# Swapping side chains on a minibinder for an OsmC family protein

The target, an OsmC family protein from Actinomycetes: MTELWVQRTGTRRYTGQSSRGAEVLIGSEDVEGVFTPGELLKIALAACTGMSSDRPLSRRLGDDYDATVRVSGAADRENELYPRLDEILQVDMSELDAEAVERLLVVVERAVDRVCTVGRTLKAGTEVTLAIETD

The starting design, a 64-residue minibinder: DENTLYLVQLKSGAYLAYRRTADGKRSNYYIMLDPDVKYTPEEAAEIFREMFGAEIILVSEDED

Predicted starting complex, target first:
């Protein structure tokens, strides 16, 4: 089981770590070279979408296909949430005719809807709890 | 203009954008993947315009 944590490394700066040795630098928007928490949420969604689409895309387009998932969404400052996140999958399907493109997209949409854990979690509105432990 | 995307709504309700090559074929496909969100064509075009900084031309499936 992978452990995950973040440690404060400065004012509004944290370093995320995993027991598998992964690391991510986190900070406020004006800090160069790091992600904000909101940006990481969006990146996690985009990556999950891309990975969920991998099997149908690679099976049809080959193992070396290129893909990019773009993601955007403005914060609602009054409620401190993202009311909507938008994703666009960029992939070259130039070798497919229009009917083949549509058939492939049906399979891709179905795979992403079924398999993308991050997307499904956001749509469900997962319970979150906080415990504060002091010495 | 080389920075133009042609946007079509598919039968599923998803949006597909693409560029055209010099010989009129489609290239560089961009797919909006969340069919549960119902955008109008104009709303979808705005999202593509903002993400890509591109001119968006709405087309129908029958025209292409």
């Amino acid at each position: 089981m992978t452990e995950l944590w973040v440690q404060r490394t400065g004012t509004r700066r944290y370093t995320g770590q995993s027991s598998r040795g992964a690391e991510v630098l986190i900070g406020s928007e004006d800090v160069e070279g790091v992600f904000t928490p909101g940006e990481l949420l969006k990146i996690a969604l985009a990556a999950c979408t891309g990975m969920s689409s991998d099997r149908p895309l690679s099976r049809r387009l080959g193992d070396d296909y290129d893909a990019t998932v773009r993601v955007s969404g403005a914060a609602d400052r009054e409620n401190e949430l993202y009311p909507r996140l938008d994703e666009i999958l960029q992939v070259d399907m130039s070798e497919l005719d229009a009917e083949a493109v549509e058939r492939l997209l049906v399979v891709v949409e179905r795979a992403v809807d079924r398999v993308c854990t991050v997307g499904r979690t956001l749509k469900a509105g997962t319970e979150v709890t906080l415990a504060i432990e002091t010495d | 203009d080389e920075n133009t995307l042609y946007l079509v709504q598919l039968k599923s309700g998803a949006y597909l954008a693409y560029r055209r090559t010099a010989d009129g074929k489609r290239s560089n496909y961009y797919i909006m993947l969340d069919p549960d969100v119902k955008y109008t064509p104009e709303e979808a075009a705005e999202i593509f315009r903002e993400m890509f900084g591109a001119e968006i031309i709405l087309v129908s499936e029958d025209e292409d």

The site centers on a target strand running from Asp86 to Val91. On one side, the target's Ile88 lies near Arg70 of another strand. On the other, its Leu89 lies near a helix that mixes greasy Leu105 and Val108 with acidic Glu102 and Glu109. The binder's Tyr29 and Ile31 form backbone hydrogen bonds with the central strand, while the binder's helix covers the Ile88 side.

All structures and binding effects here come from computation, not laboratory measurement. Each mutant is built on the current lead, initially the starting design, and compared with it. Every swap is in the binder.

## Tyr30→Asn, Leu33→Lys and Phe52→Asp

Applied to the starting design, Tyr30→Asn, Leu33→Lys and Phe52→Asp are predicted to disfavor binding. The original residues rest against the target's Gln90, Leu89, Arg70 and Ile88, but the mutant cannot be placed reliably. Trading so much hydrophobic surface for polar groups is a likely cause.

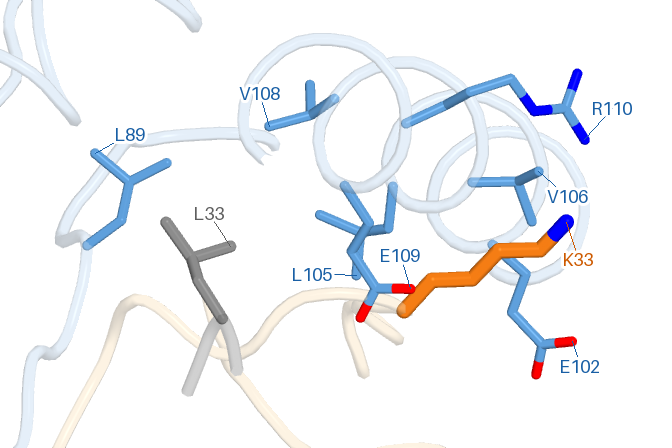
Leu33→Lys laid onto the earlier design's pose, with the old side chain gray, the new one orange, and target residues including Leu89, Val108 and Glu109 blue. In every panel, a dashed line is a polar contact in that particular model; the description keeps to bonds found in a majority of the models.

## Phe48→Tyr

With Phe48→Tyr, modelled binding appears enhanced. Either ring reaches from the binder's helix to target Ile88, and the added hydroxyl shows no hydrogen bond to the target. Contacts shift elsewhere, with binder Leu33 gaining target Glu109, but they don't clearly explain the improvement. This mutant becomes the current lead.

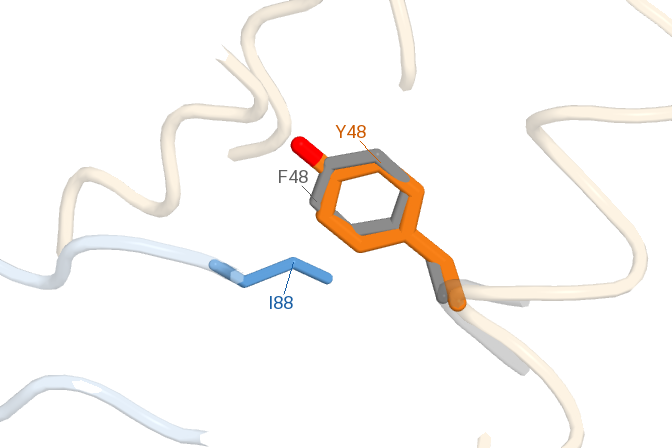
Phe48→Tyr beside target Ile88.

## Tyr29→Pro and Leu33→Ile

Together, Tyr29→Pro and Leu33→Ile greatly destabilize the predicted complex. No trustworthy arrangement emerges. Proline lacks a backbone NH and restricts the chain, which could spoil the pairing with target Val91. Isoleucine's different branching may also fit poorly against target Val108 and Glu109.

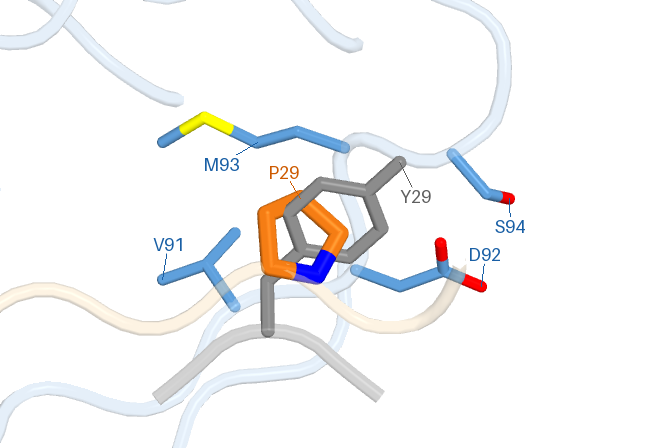
Tyr29→Pro with target Val91, Asp92, Met93 and Ser94.

## Leu10→Tyr, Tyr39→Phe and Glu61→Asn

On the current lead, Leu10→Tyr, Tyr39→Phe and Glu61→Asn are expected to disfavor binding. The new Tyr10 adds contact with target Leu105, and Asn61 removes a negative charge near target Glu102. However, Phe39 lacks tyrosine's hydroxyl, and the hydrogen bonds to target Arg84 and Asp86 disappear. That loss may outweigh the rest.

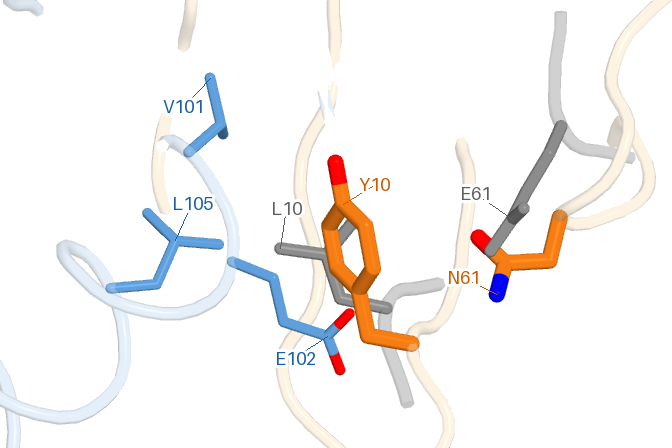
Leu10→Tyr and Glu61→Asn with target Val101, Glu102 and Leu105.

## Thr4→Val and Tyr29→Phe

In the presence of Thr4→Val and Tyr29→Phe, computed binding appears diminished. Binder position 4 has no lasting target contact either way. Phe29 keeps the backbone bond to target Val91 and still meets Met93, but lets go of Asp92 and Ser94, suggesting that the hydroxyl helps seat the ring along this stretch.

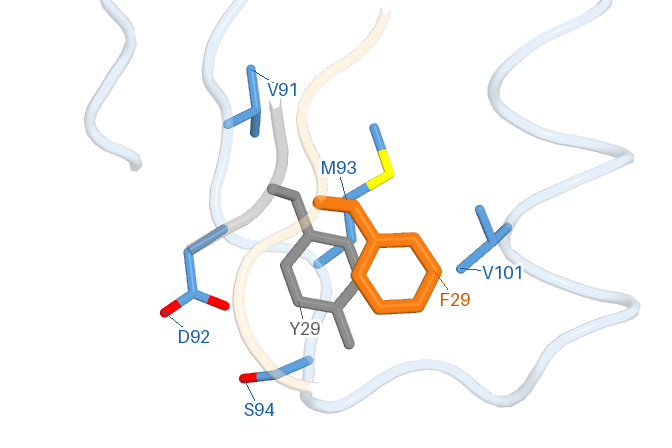
Tyr29→Phe with target Val91 through Ser94 and Val101.

## Leu10→Ile and Tyr39→Ile

The predicted outcome of Leu10→Ile and Tyr39→Ile is a less stable complex. Binder position 10 still touches target Glu102. Ile39, however, only grazes target Arg84 and loses the hydrogen bonds to it and Asp86. A short, nonpolar side chain seems a poor partner for that charged pair.

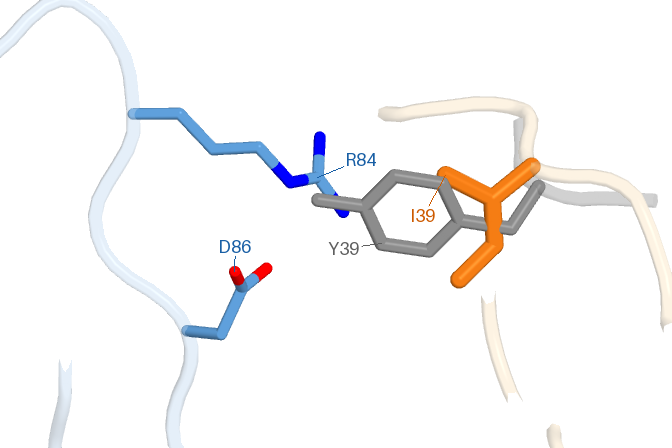
Tyr39→Ile with target Arg84 and Asp86.

## Ser12→Trp and Tyr48→Ile

Applied to the current lead, Ser12→Trp and Tyr48→Ile strongly disfavor predicted binding. Where serine only brushes target Val106, tryptophan spreads across the target's Glu102, Leu105 and Val106. Meanwhile, Ile48 hardly reaches target Ile88. Losing the ring at 48, crowding the loop at 12, or both could be responsible.

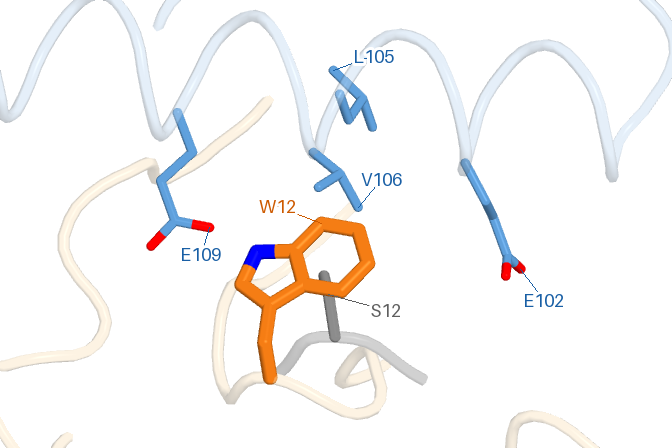
Ser12→Trp with target Glu102, Leu105, Val106 and Glu109.

## Ala14→Leu and Tyr30→Ala

With Ala14→Leu and Tyr30→Ala, binding appears stronger in the model. Leu14 extends from the binder's second strand to target Leu105 and Glu109, which alanine does not reach. Ala30 gives up most of tyrosine's contact with target Gln90. The new hydrophobic contact plausibly more than compensates, though neither swap is tested alone. Both carry forward into the current lead.

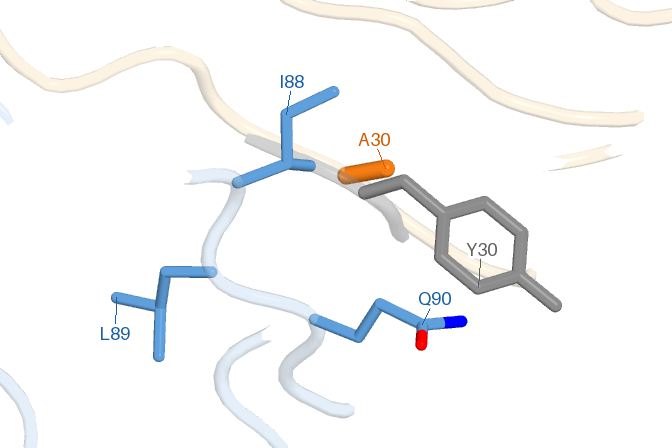
Tyr30→Ala with target Ile88, Leu89 and Gln90.

## Tyr29→Asn and Glu61→Ala

Tyr29→Asn and Glu61→Ala are computed to destabilize the complex. Asn29 loses the backbone bond to target Val91, along with the ring's contacts with target Met93 and Val101. Ala61 removes a likely repulsion from target Glu102, but any benefit seems too small to make up for that.

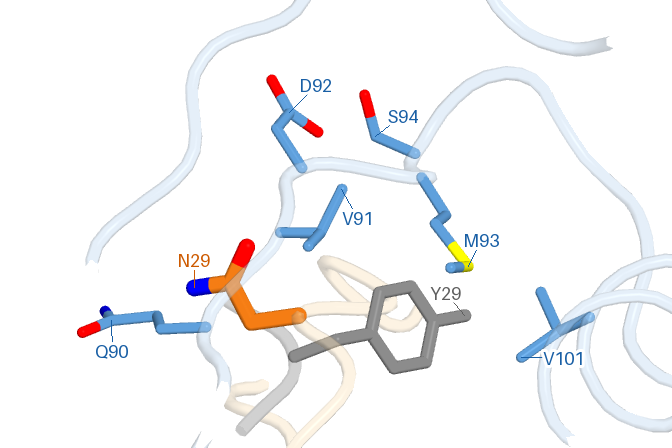
Tyr29→Asn with target residues including Val91, Met93 and Val101.

## Arg26→Leu and Tyr29→Arg

Added to the current lead, Arg26→Leu and Tyr29→Arg are predicted to disfavor binding heavily. Binder position 26 loses only a glancing contact with target Ser94 and Ala98. Arg29 gives up the hold on target Val91, Met93 and Val101, nonpolar residues that probably suit a ring better than a flexible, charged chain.

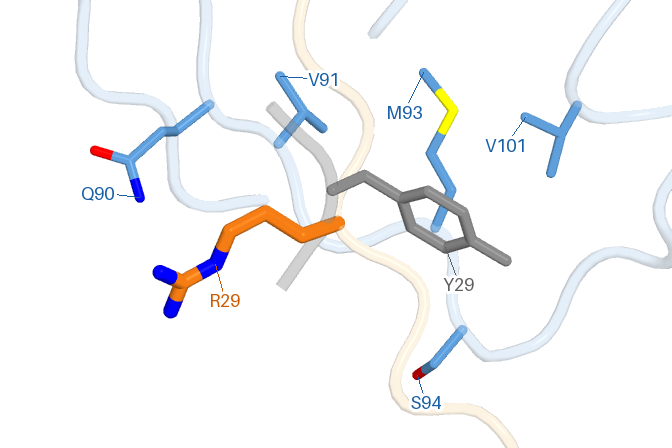
Tyr29→Arg with target residues including Gln90, Val91 and Met93.

## Ile31→Lys, Met32→Arg and Ile47→Asn

In the presence of Ile31→Lys, Met32→Arg and Ile47→Asn, modelled binding appears sharply diminished. The mutant finds no dependable position on the target. In the current lead, Ile31 meets target Leu89 and Leu105, Met32 skims target Glu87 and Ile88, and Ile47 leans on target Asp86. Adjacent positive charges on the pairing strand may be especially disruptive.

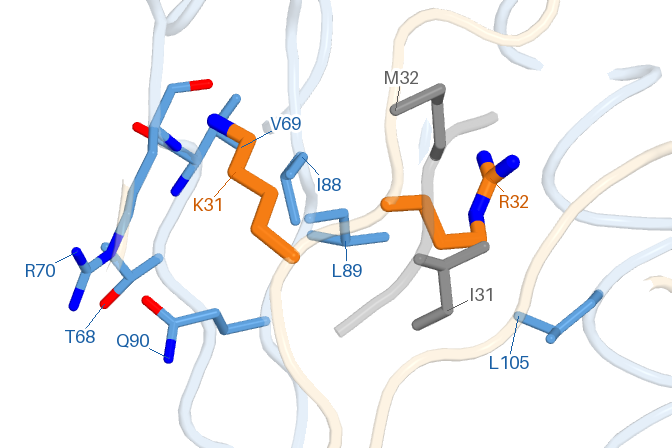
Met32→Arg and Ile31→Lys laid onto the earlier design's pose, with target residues including Arg70, Ile88, Leu89 and Leu105.

## Tyr48→Phe, Phe52→Leu and Val59→Ile

The predicted outcome of Tyr48→Phe, Phe52→Leu and Val59→Ile is a more stable complex. Phe48 and Leu52 both stay on target Ile88, although the smaller leucine drops target Arg70 and Gln90. Binder position 59 has no consistent target contact before or after.

The contacts don't explain this gain. Since tyrosine beats phenylalanine at 48 in the earlier setting, the preference may depend on its neighbors. All three swaps enter the current lead.

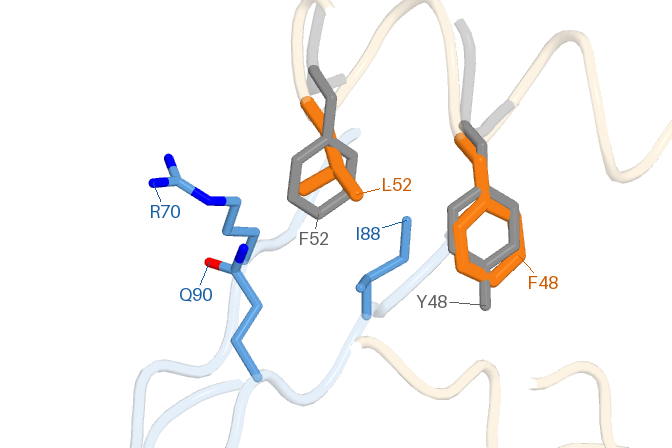
Phe52→Leu and Tyr48→Phe with target Arg70, Ile88 and Gln90.

## Leu33→Arg

Applied alone, Leu33→Arg strongly disfavors computed binding. Leucine nestles against target Leu89, Val108 and Glu109. Arginine instead reaches target Thr49 and Val112, and forms a salt bridge and a backbone hydrogen bond with target Glu87. It also brings a positive charge close to target Lys123. The new bonds apparently cannot repay that repulsion and the lost hydrophobic fit.

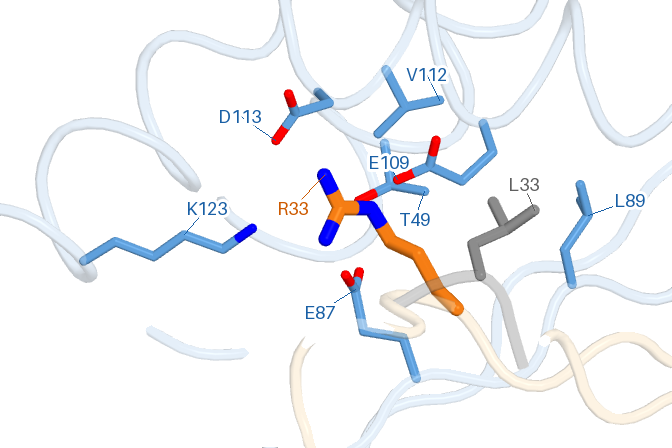
Leu33→Arg with target residues including Glu87, Leu89, Val112 and Lys123.

## Ile31→Lys

With Ile31→Lys alone, predicted binding appears much weaker. The backbone bond to target Leu89 and the contact with target Leu105 survive, but target Met93 is lost. Nearby, binder Leu33 slips off target Val108 and Glu109. The likely problem is the cost of burying a charge among nonpolar side chains.

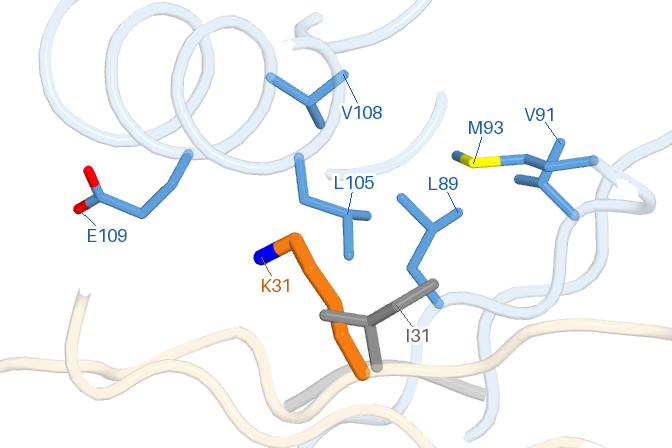
Ile31→Lys with target residues including Leu89, Met93 and Leu105.

## Ile31→Lys and Phe48→Trp

Combining Ile31→Lys with Phe48→Trp greatly destabilizes the modelled complex. Trp48 still meets target Ile88, but the backbone bonds from binder positions 29 and 31 to target Val91 and Leu89 vanish. Lysine is already very costly alone, so tryptophan's share is unclear.

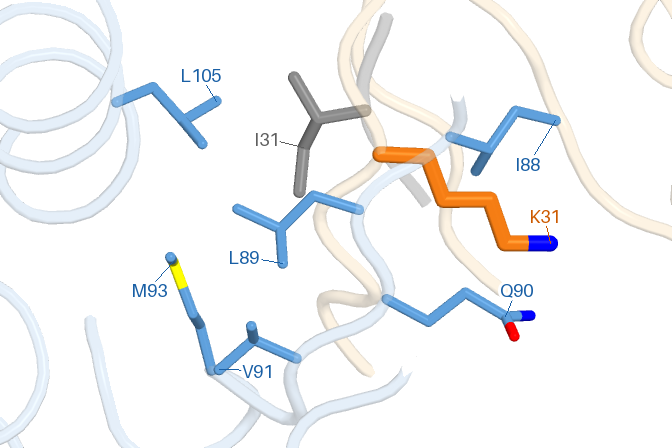
Ile31→Lys with target Ile88 through Val91, Met93 and Leu105.

## Leu33→Phe

On the current lead, Leu33→Phe is expected to disfavor binding. The ring keeps target Leu89 and Val108, loses Glu109, and picks up Thr49 and Val112. The penalty is milder than arginine's, which suggests that this spot prefers a hydrophobic residue but is also selective about shape.

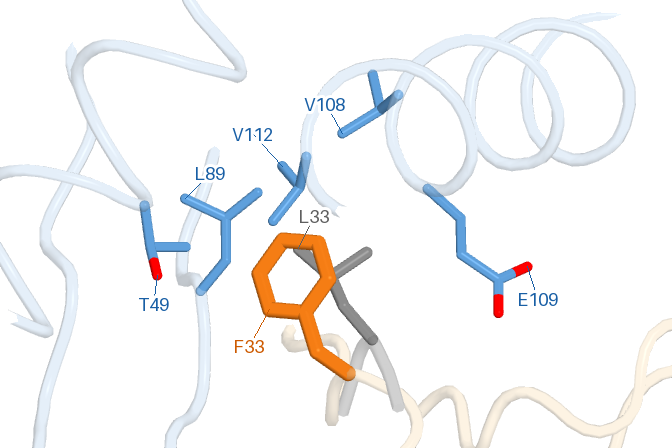
Leu33→Phe with target Thr49, Leu89, Val108, Glu109 and Val112.

## Ser12→Phe and Phe48→Trp

In the presence of Ser12→Phe and Phe48→Trp, computed binding appears greatly diminished. Phe12 loses even serine's light touch on the target helix, while Trp48 remains on target Ile88. Elsewhere, binder Ile31 loses target Met93, and binder Leu33 loses target Leu89 and Val108. Extra bulk at either swapped position may nudge the binder out of place.

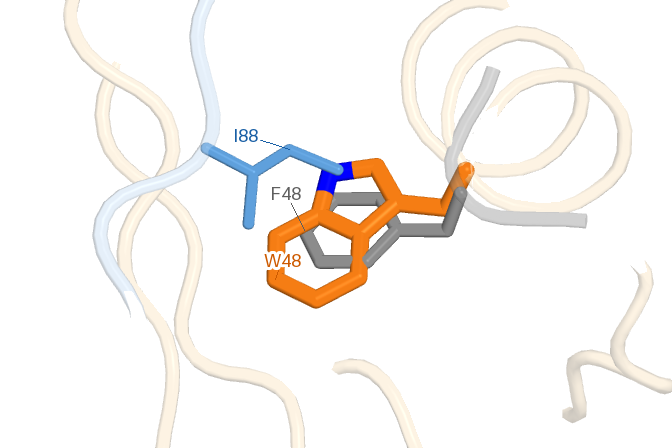
Phe48→Trp beside target Ile88.

## The final design and what the target wants

The best design overall comes from the Tyr48→Phe, Phe52→Leu and Val59→Ile mutant. It differs from the start by Ala14→Leu, Tyr30→Ala, Phe52→Leu and Val59→Ile, with position 48 back at phenylalanine. Its predicted binding is far better than the starting design's, and its interface is modelled with confidence.

Final sequence: DENTLYLVQLKSGLYLAYRRTADGKRSNYAIMLDPDVKYTPEEAAEIFREMLGAEIILISEDED

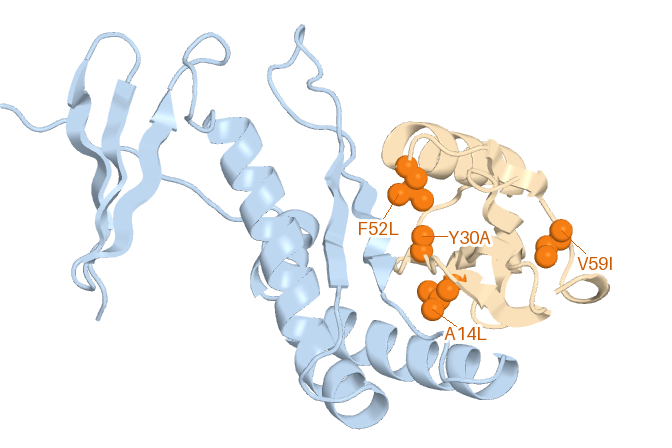
The whole final complex, with the target pale blue, the binder pale orange, and side chains that differ from the start as orange spheres.

The predictions favor a binder that pairs its backbone with target Leu89 and Val91 and covers the hydrophobic surface on both sides. Tyrosine at binder position 29, isoleucine at 31 and leucine at 33 carry the center, with single swaps giving the clearest evidence for the last two. Binder Tyr39 adds hydrogen bonds to target Arg84 and Asp86.

On the flanks, the favored designs put leucine at 14 against the target helix, and phenylalanine or tyrosine at 48 against target Ile88, alongside binder Met51 and a hydrophobic residue at 52.

The predictions argue against positive charge at 31 or 33, phenylalanine at 33, and replacing the tyrosines at 29 or 39. More tentatively, they discourage large rings at 12 and tryptophan or isoleucine at 48. Added contacts are no guarantee of better predicted binding, particularly when the central fit is disturbed.